# Mutating a minibinder against an Asgard GTP-binding protein

The target was a GTP-binding protein from the Asgard group.

Target sequence: MNNNKNEADNKLKIRILAAGPAATGKTAIIERFLHNKFRKDYIMTMGGEIHVKSLRIDGRDIDLIINDLPGEERFKVARESFYSDAAGALVIFDLTRYTTFKPGIFERLKELWENTGKIPIIIVGNKKDLADQGFRSIKKEDISEYCKKIPCTYIETSAQDGTGIDKAFNSLIRIILQNSF

Starting binder sequence: RPERMELPRPGMDPGSPEYRRTLENAVRVAKRIYRRAGKSDEEAERDFVDLLLSREIPGYREMAEEVRERFRR

Co-folded model of the target and the binder:
């Protein structure tokens, strides 16, 4: 629903979550993605920061609302207050720290599914720049094994150089728009 | 509708009425969310304070002290 007069519009509001263990670079990914647009809609909350970016994808104008959730286990109650109405999620781990992948993203996906049901997700392996410099702790085989069990889209990113970031956000938005899931 | 624990923005004057009202509202909402989750006010206070201290944002250390005071009403 919306503004709903006839000239209102067709501008969609899509809310997504950025989830994952602490210190995986979630905020840096969001900041890198937002560099091309306004940051005036930055809102601090105890359950995480809320960012808004207007963008255009496939001919459609979209207000993307991004909830940057705190990753620490002790903040589970606070972050769960933001799960309802989420249309999709990026679930982020650090390619250089194995525990952020296993059990890290497994625990976060379980939490997400228990609170939202089956919303679209993108699994994001961040810090690709460091992984490519020889600090990789999660092999592509580990990720392939996981994705055999759960259909998932996987994208590697670096906030340092921007690799993969637009692709991760745009892929998630397109899946949400298709309502394929 | 999800409830939100909106915080005063970084740089807002701690002496301003807006800062105080925003923080009082955030504490009230935190208590409600935690009670609905079966948690105590003490658990809400601990998590709220820990979140503020885990962020290296100017003024959050002072805000954490004010949060403790407001939980102890």
């Amino acid at each position: 629903m919306n503004n709903n007069k006839n000239e209102a519009d067709n501008k969609l509001k899509i809310r997504i979550l950025a989830a994952g263990p602490a210190a995986t670079g979630k905020t840096a990914i969001i900041e890198r993605f937002l560099h091309n647009k306004f940051r005036k809609d930055y809102i601090m909350t105890m359950g995480g920061e809320i960012h808004v970016k207007s963008l255009r994808i496939d001919g459609r104008d979209i207000d993307l609302i991004i909830n940057d959730l705190p990753g620490e286990e002790r903040f589970k109650v606070a972050r769960e207050s933001f799960y309802s109405d989420a249309a999709g999620a990026l679930v982020i781990f650090d390619l250089t720290r194995y525990t952020t992948f296993k059990p890290g993203i497994f625990e976060r996906l379980k939490e997400l599914w228990e609170n939202t049901g089956k919303i679209p997700i993108i699994i994001v392996g961040n810090k690709k720049d460091l992984a490519d410099q020889g600090f990789r702790s999660i092999k592509k085989e580990d990720i392939s094994e996981y994705c055999k069990k759960i259909p998932c889209t996987y994208i590697e990113t670096s906030a340092q150089d921007g690799t993969g970031i637009d692709k991760a956000f745009n892929s998630l938005i397109r899946i949400i728009l298709q309502n394929s899931f | 509708r999800p409830e939100r624990m909106e915080l005063p923005r970084p740089g807002m004057d701690p002496g301003s009425p807006e800062y105080r009202r925003t923080l009082e509202n955030a504490v009230r909402v935190a208590k409600r969310i935690y009670r609905r989750a079966g948690k105590s006010d003490e658990e809400a206070e601990r998590d709220f304070v820990d979140l503020l201290l885990s962020r290296e944002i100017p003024g959050y250390r002072e805000m954490a002290e004010e949060v403790r005071e407001r939980f102890r009403r």

All structures and binding outcomes described here were computed, not measured.

## 1. Position 6

Valine in place of the binder's Glu6 was predicted to make binding inferior to that of the starting design, which remained the incumbent, or best design so far. Glu6 had rested against target Ile43 from a loop, whereas the variant could not be placed reliably on the target. A short, branched side chain may have suited this loop poorly.

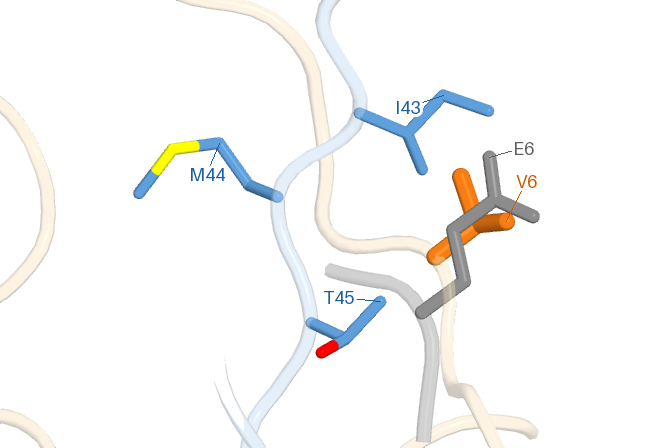
Valine (orange) in place of Glu6 (gray), overlaid on the earlier pose, with target Ile43, Met44 and Thr45 (blue). These views use one predicted model apiece and draw its polar contacts as dashes; only those that persist from model to model count as bonds in the text.

## 2. Position 48

Applied to the binder's second helix, methionine in place of Phe48 was predicted to be neutral for binding and was not kept. Both side chains lay against target Met46, although binder Tyr34 lost its contact with that residue. One hydrophobic group apparently stood in for another.

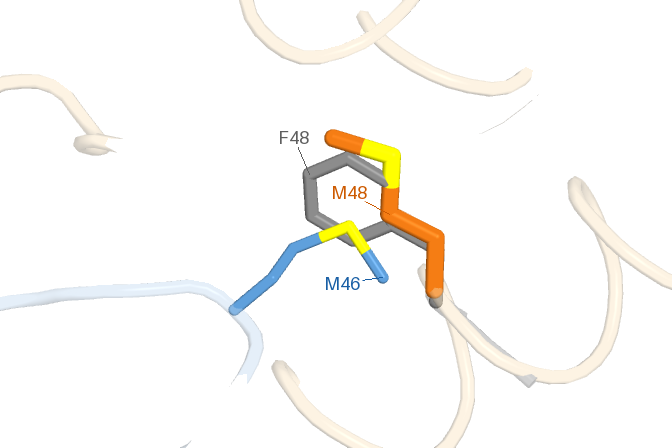
Methionine in place of Phe48, with target Met46.

## 3. Positions 7, 34 and 51

A variant with phenylalanine in place of Leu7, methionine in place of Tyr34 and alanine in place of Leu51 was compared with the incumbent. Its predicted binding was worse, and it was dropped.

Leu7 had touched target Met44 and Thr45, Tyr34 target Met46 and Val77, and Leu51 target Met46 and Phe75. No dependable complex emerged. Reduced hydrophobic cover was a plausible cause, but no single mutation could be blamed.

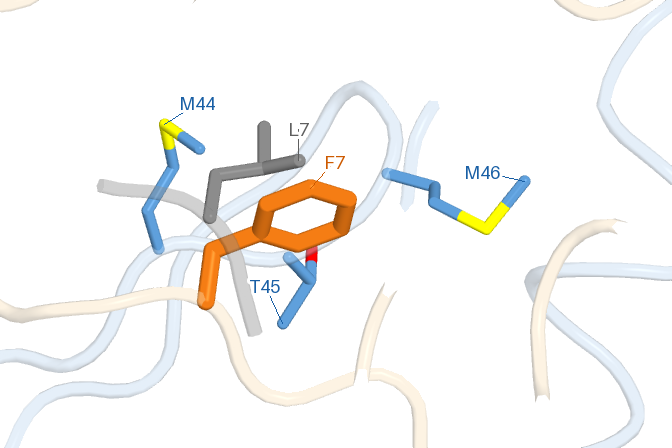
Phenylalanine in place of Leu7, with target Met44, Thr45 and Met46.

## 4. Position 7

With the incumbent as the baseline, phenylalanine in place of Leu7 alone left predicted affinity about level, so leucine stayed. The new loop residue preserved the backbone hydrogen bond to target Met44, still touched Met44 and Thr45, and also reached Met46. Binder Arg55 gained a contact with target Met44 as binder Pro10 lost one. This tolerance suggested that the previous setback involved position 34, position 51 or both.

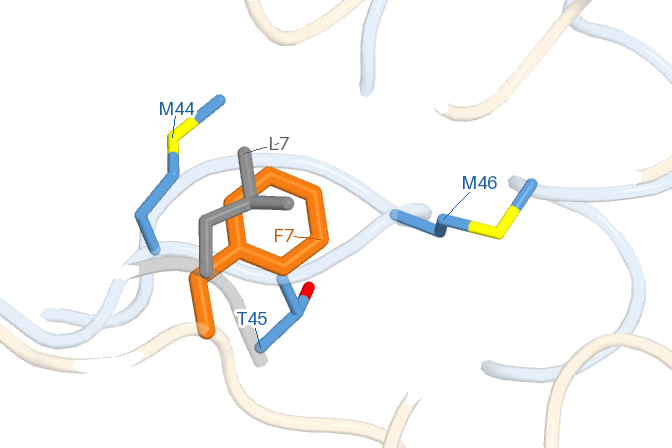
Phenylalanine in place of Leu7, beside target Met44, Thr45 and Met46.

## 5. Position 60

In terms of modelled binding, aspartate in place of Tyr60 made the binder inferior to the incumbent, and the mutation was discarded. Tyr60, in the third helix, had leaned on target Met44; with aspartate, the binding arrangement became uncertain. A small, charged group was probably a poor substitute for a ring beside methionine.

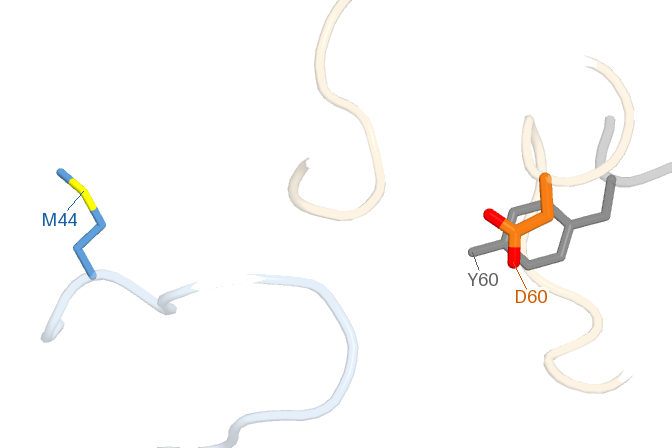
Aspartate in place of Tyr60, with target Met44.

## 6. Positions 2, 5 and 48

Applied together, lysine in place of Pro2, tyrosine in place of Met5 and leucine in place of Phe48 were predicted to be neutral for binding. None was retained.

Position 2 only grazed the target either way. Tyr5, like Met5, touched target Met46 and hydrogen-bonded to its backbone, but it traded target Ala78 for Phe82. Leu48 maintained the contact with target Met46. Other contacts shifted without net benefit, including a new salt bridge from binder Arg4 to target Asp85.

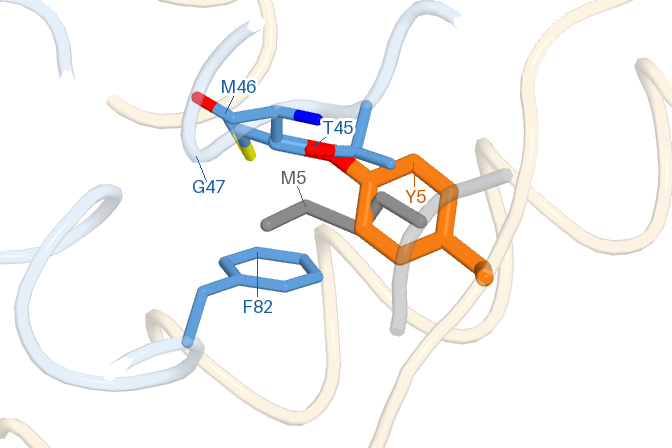
Tyrosine in place of Met5, the old binder overlaid on the new pose, with target Thr45, Met46, Gly47 and Phe82.

## 7. Positions 47, 51 and 57

The next variant carried asparagine in place of Asp47, phenylalanine in place of Leu51 and arginine in place of Ile57. Its computed binding was judged better, and it became the incumbent.

In the second helix, Asp47 had hardly reached the target, whereas Asn47 hydrogen-bonded to the backbone of target Arg74. Phe51 kept leucine's contacts with target Met46 and Phe75 and added Thr45. In the following loop, Ile57 had only brushed target Met44; Arg57 settled against it and formed a salt bridge with target Glu49. Binder Arg4 also paired with target Asp85. Any of the three mutations could have contributed.

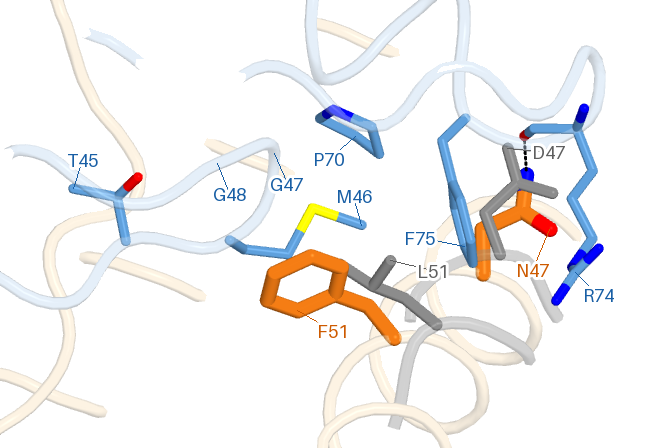
Phenylalanine in place of Leu51 and asparagine in place of Asp47, with target residues including Thr45, Met46, Arg74 and Phe75.

## 8. Position 6

Against the new incumbent, glutamine in place of Glu6 kept predicted affinity at baseline and was not adopted. Glutamine lay against target Ile43 as glutamate had, while contacts near the binder's amino terminus rearranged. Taken with the valine result, this suggested that side-chain length or shape mattered more here than charge.

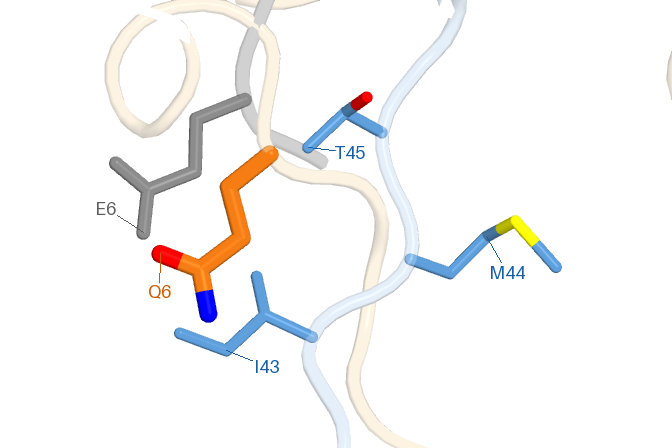
Glutamine in place of Glu6, with target Ile43, Met44 and Thr45.

## 9. Positions 34, 37 and 57

Phenylalanine in place of Tyr34, serine in place of Ala37 and methionine in place of Arg57 made predicted binding far inferior, and the incumbent stood. Tyr34 and Ala37 had both met target Val77 from the first helix, and Arg57 had paired with target Glu49. The variant had no trustworthy placement. Methionine could not form that salt bridge, but the missing tyrosine hydroxyl or the more polar serine might also have mattered.

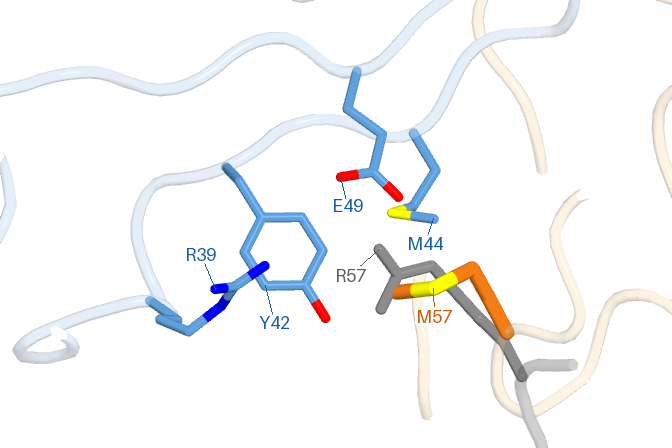
Methionine in place of Arg57, overlaid on the earlier pose, with target Arg39, Tyr42, Met44 and Glu49.

## 10. Position 34

Applied alone, glutamine in place of Tyr34 was predicted to be highly detrimental to binding and was rejected. The tyrosine had covered target Met46 and Val77, and without it no convincing complex was found. A flexible, polar amide presumably could not reproduce the ring's packing.

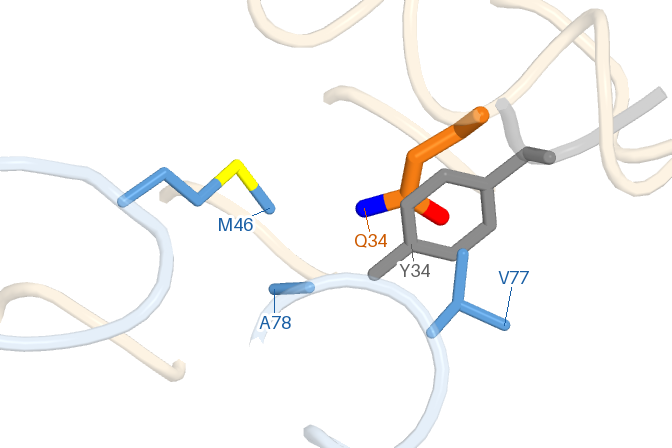
Glutamine in place of Tyr34, with target Met46, Val77 and Ala78.

## 11. Positions 5, 7 and 37

A variant combining phenylalanine in place of Met5, valine in place of Leu7 and glycine in place of Ala37 was judged worse in predicted binding and set aside. Met5 and Leu7 had made backbone hydrogen bonds to target Met46 and Met44 respectively, and Ala37 had touched target Val77. The new contacts could not be established. Valine might have distorted the loop, or glycine loosened the helix, but the effects were inseparable.

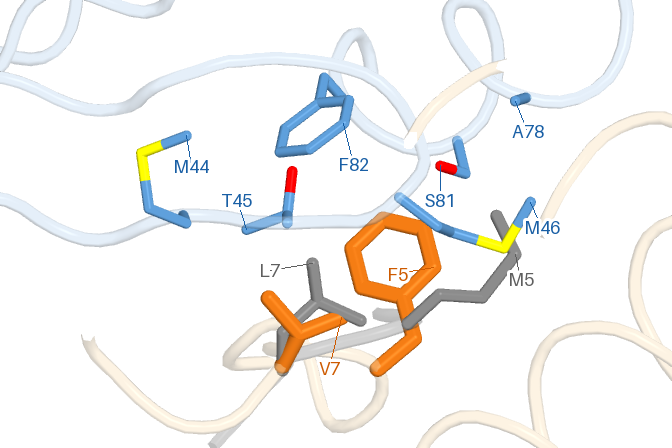
Phenylalanine in place of Met5 and valine in place of Leu7, with target Met44, Thr45, Met46, Ala78, Ser81 and Phe82.

## 12. Position 4

With the incumbent as the baseline, proline in place of Arg4 raised predicted affinity and was carried forward. Arg4 had formed a salt bridge with target Asp85 but also sat near the positive charge of target Arg15. Proline gave up both while staying against target Phe82. Binder Glu3 now paired with target Arg15 and touched target Ile43 and Ile50. Exchanging repulsion for attraction probably helped, and proline may also have stiffened the loop.

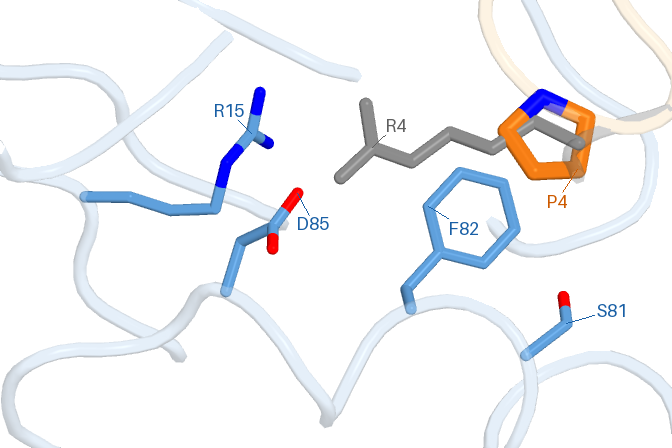
Proline in place of Arg4, with target Arg15, Ser81, Phe82 and Asp85.

## 13. Position 34

In terms of expected binding, leucine in place of Tyr34 made the binder far inferior to the incumbent, so tyrosine stayed. Where tyrosine had met target Met46 and Val77, leucine yielded no reliable arrangement. Since glutamine had also fared badly, the position seemed to need something more particular than polarity or hydrophobicity, perhaps tyrosine's size, ring or hydroxyl.

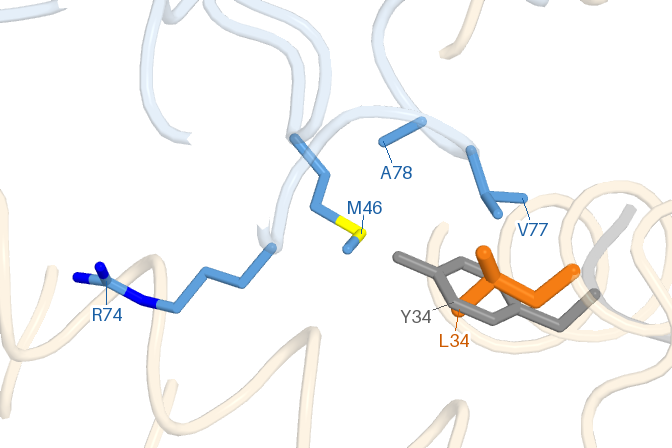
Leucine in place of Tyr34, overlaid on the earlier pose, with target Met46, Arg74, Val77 and Ala78.

## 14. Position 5

Applied to this binder, valine in place of Met5 was predicted to be strongly detrimental to binding and was not kept. The backbone hydrogen bond to target Met46 survived, but the packing against target Met46 and Ala78 disappeared. Binder Glu3 also lost target Arg15, Ile43 and Ile50. Valine was probably too short, and new contacts from binder Pro4 and Phe51 did not compensate.

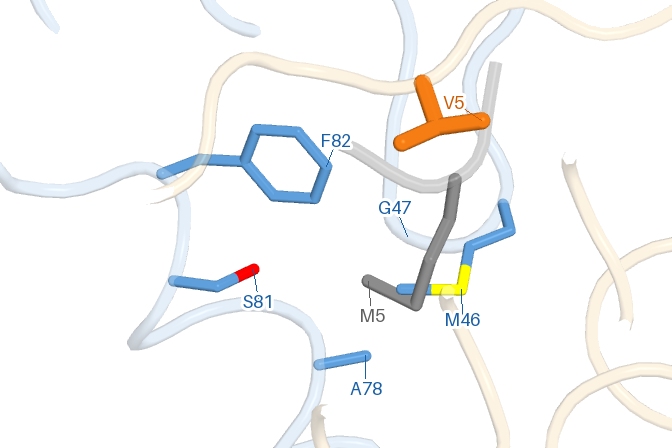
Valine in place of Met5, with target Met46, Gly47, Ala78, Ser81 and Phe82.

## 15. Positions 47, 48 and 57

A variant with aspartate in place of Asn47, leucine in place of Phe48 and aspartate in place of Arg57 was weighed against the incumbent. Its modelled binding was worse, and it was dropped.

Asp47 lost the hydrogen bond to target Arg74, while Leu48 still touched target Met46. Arg57 had engaged target Tyr42, Met44 and Glu49, but Asp57 made no lasting contact. The aspartates were the likelier causes, since Leu48 had appeared in a neutral variant, although neither was tested alone.

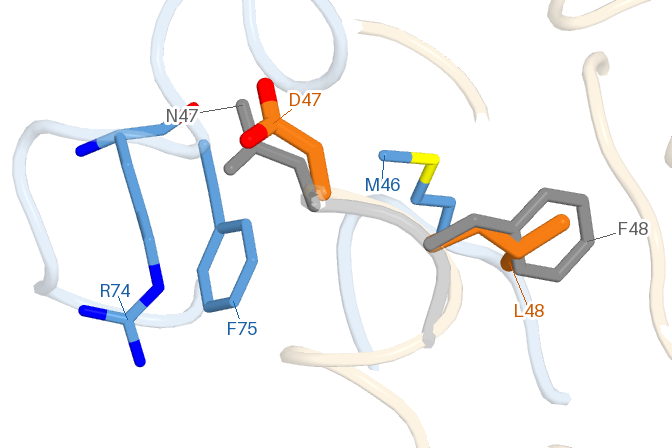
Aspartate in place of Asn47 and leucine in place of Phe48, with target Met46, Arg74 and Phe75.

## 16. Position 48

Relative to the incumbent, histidine in place of Phe48 raised computed affinity and was adopted. Histidine still lay against target Met46, but also hydrogen-bonded to its backbone and reached target Ala78. Neither phenylalanine, methionine nor leucine had offered that bond, making it a plausible source of the gain. Among other shifts, binder Leu7 gained contact with target Met46 as binder Tyr34 lost it.

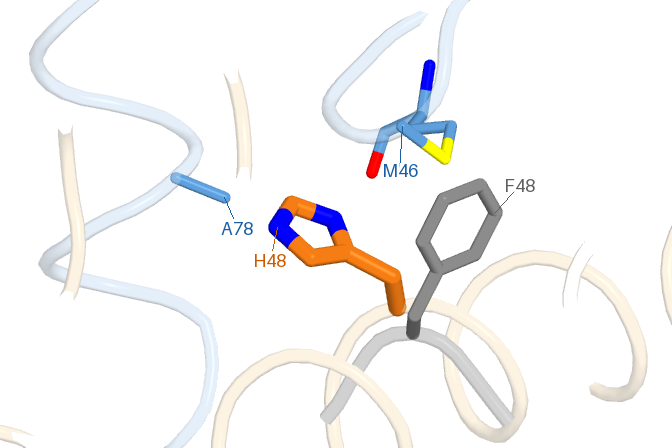
Histidine in place of Phe48, with target Met46 and Ala78.

## 17. Positions 33, 51 and 55

Methionine in place of Ile33, tyrosine in place of Phe51 and histidine in place of Arg55 left predicted binding on par with the incumbent, which was retained.

Met33 pressed against target Val77 and Ser81, which isoleucine had only skimmed. Tyr51 preserved the ring's contacts and added hydrogen bonds to the backbone of target Gly48 and Glu49. His55, however, lost arginine's salt bridges to target Glu49 and Asp68. Gains and losses may have cancelled.

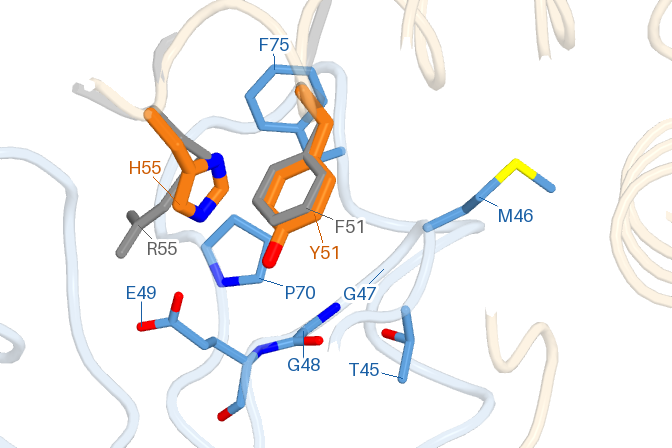
Tyrosine in place of Phe51 and histidine in place of Arg55, with target residues including Met46, Gly48, Glu49 and Phe75.

## The final design and what the target favored

The best design was variant 16, predicted to bind far better than the starting design, with a confidently modelled interface. It carried proline in place of Arg4, asparagine in place of Asp47, histidine in place of Phe48, phenylalanine in place of Leu51 and arginine in place of Ile57.

Final binder sequence: RPEPMELPRPGMDPGSPEYRRTLENAVRVAKRIYRRAGKSDEEAERNHVDFLLSRERPGYREMAEEVRERFRR

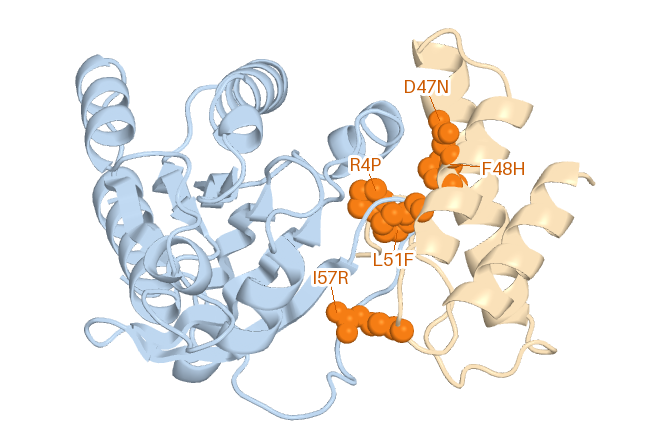
The final complex, with the target pale blue, the binder pale orange and side chains that differ from the start as orange spheres.

The predictions favored a binder that surrounded target Met44 and Met46 with hydrophobic groups and hydrogen-bonded to their backbone. In the binder's first loop, that meant a long side chain such as methionine at position 5, glutamate or glutamine at 6, and leucine or phenylalanine at 7. From the helices, they favored Tyr34 against target Val77, Tyr60 against target Met44, and a ring able to hydrogen-bond at 48. An aromatic residue at 51, covering target Met46 and Phe75, belonged to a favorable combination.

Around this core, the predictions favored complementary polar groups. Binder Glu3 paired with target Arg15 once position 4 was proline, binder Asn47 and Asp50 engaged target Arg74, and binder Arg55 and Arg57 faced the target's acidic Glu31, Glu49 and Asp68.

The computed outcomes argued against valine at binder positions 5 or 6, glutamine or leucine at 34, aspartate at 60, and a positive charge beside target Arg15. Less directly, they also argued against aspartates at binder positions 47 and 57.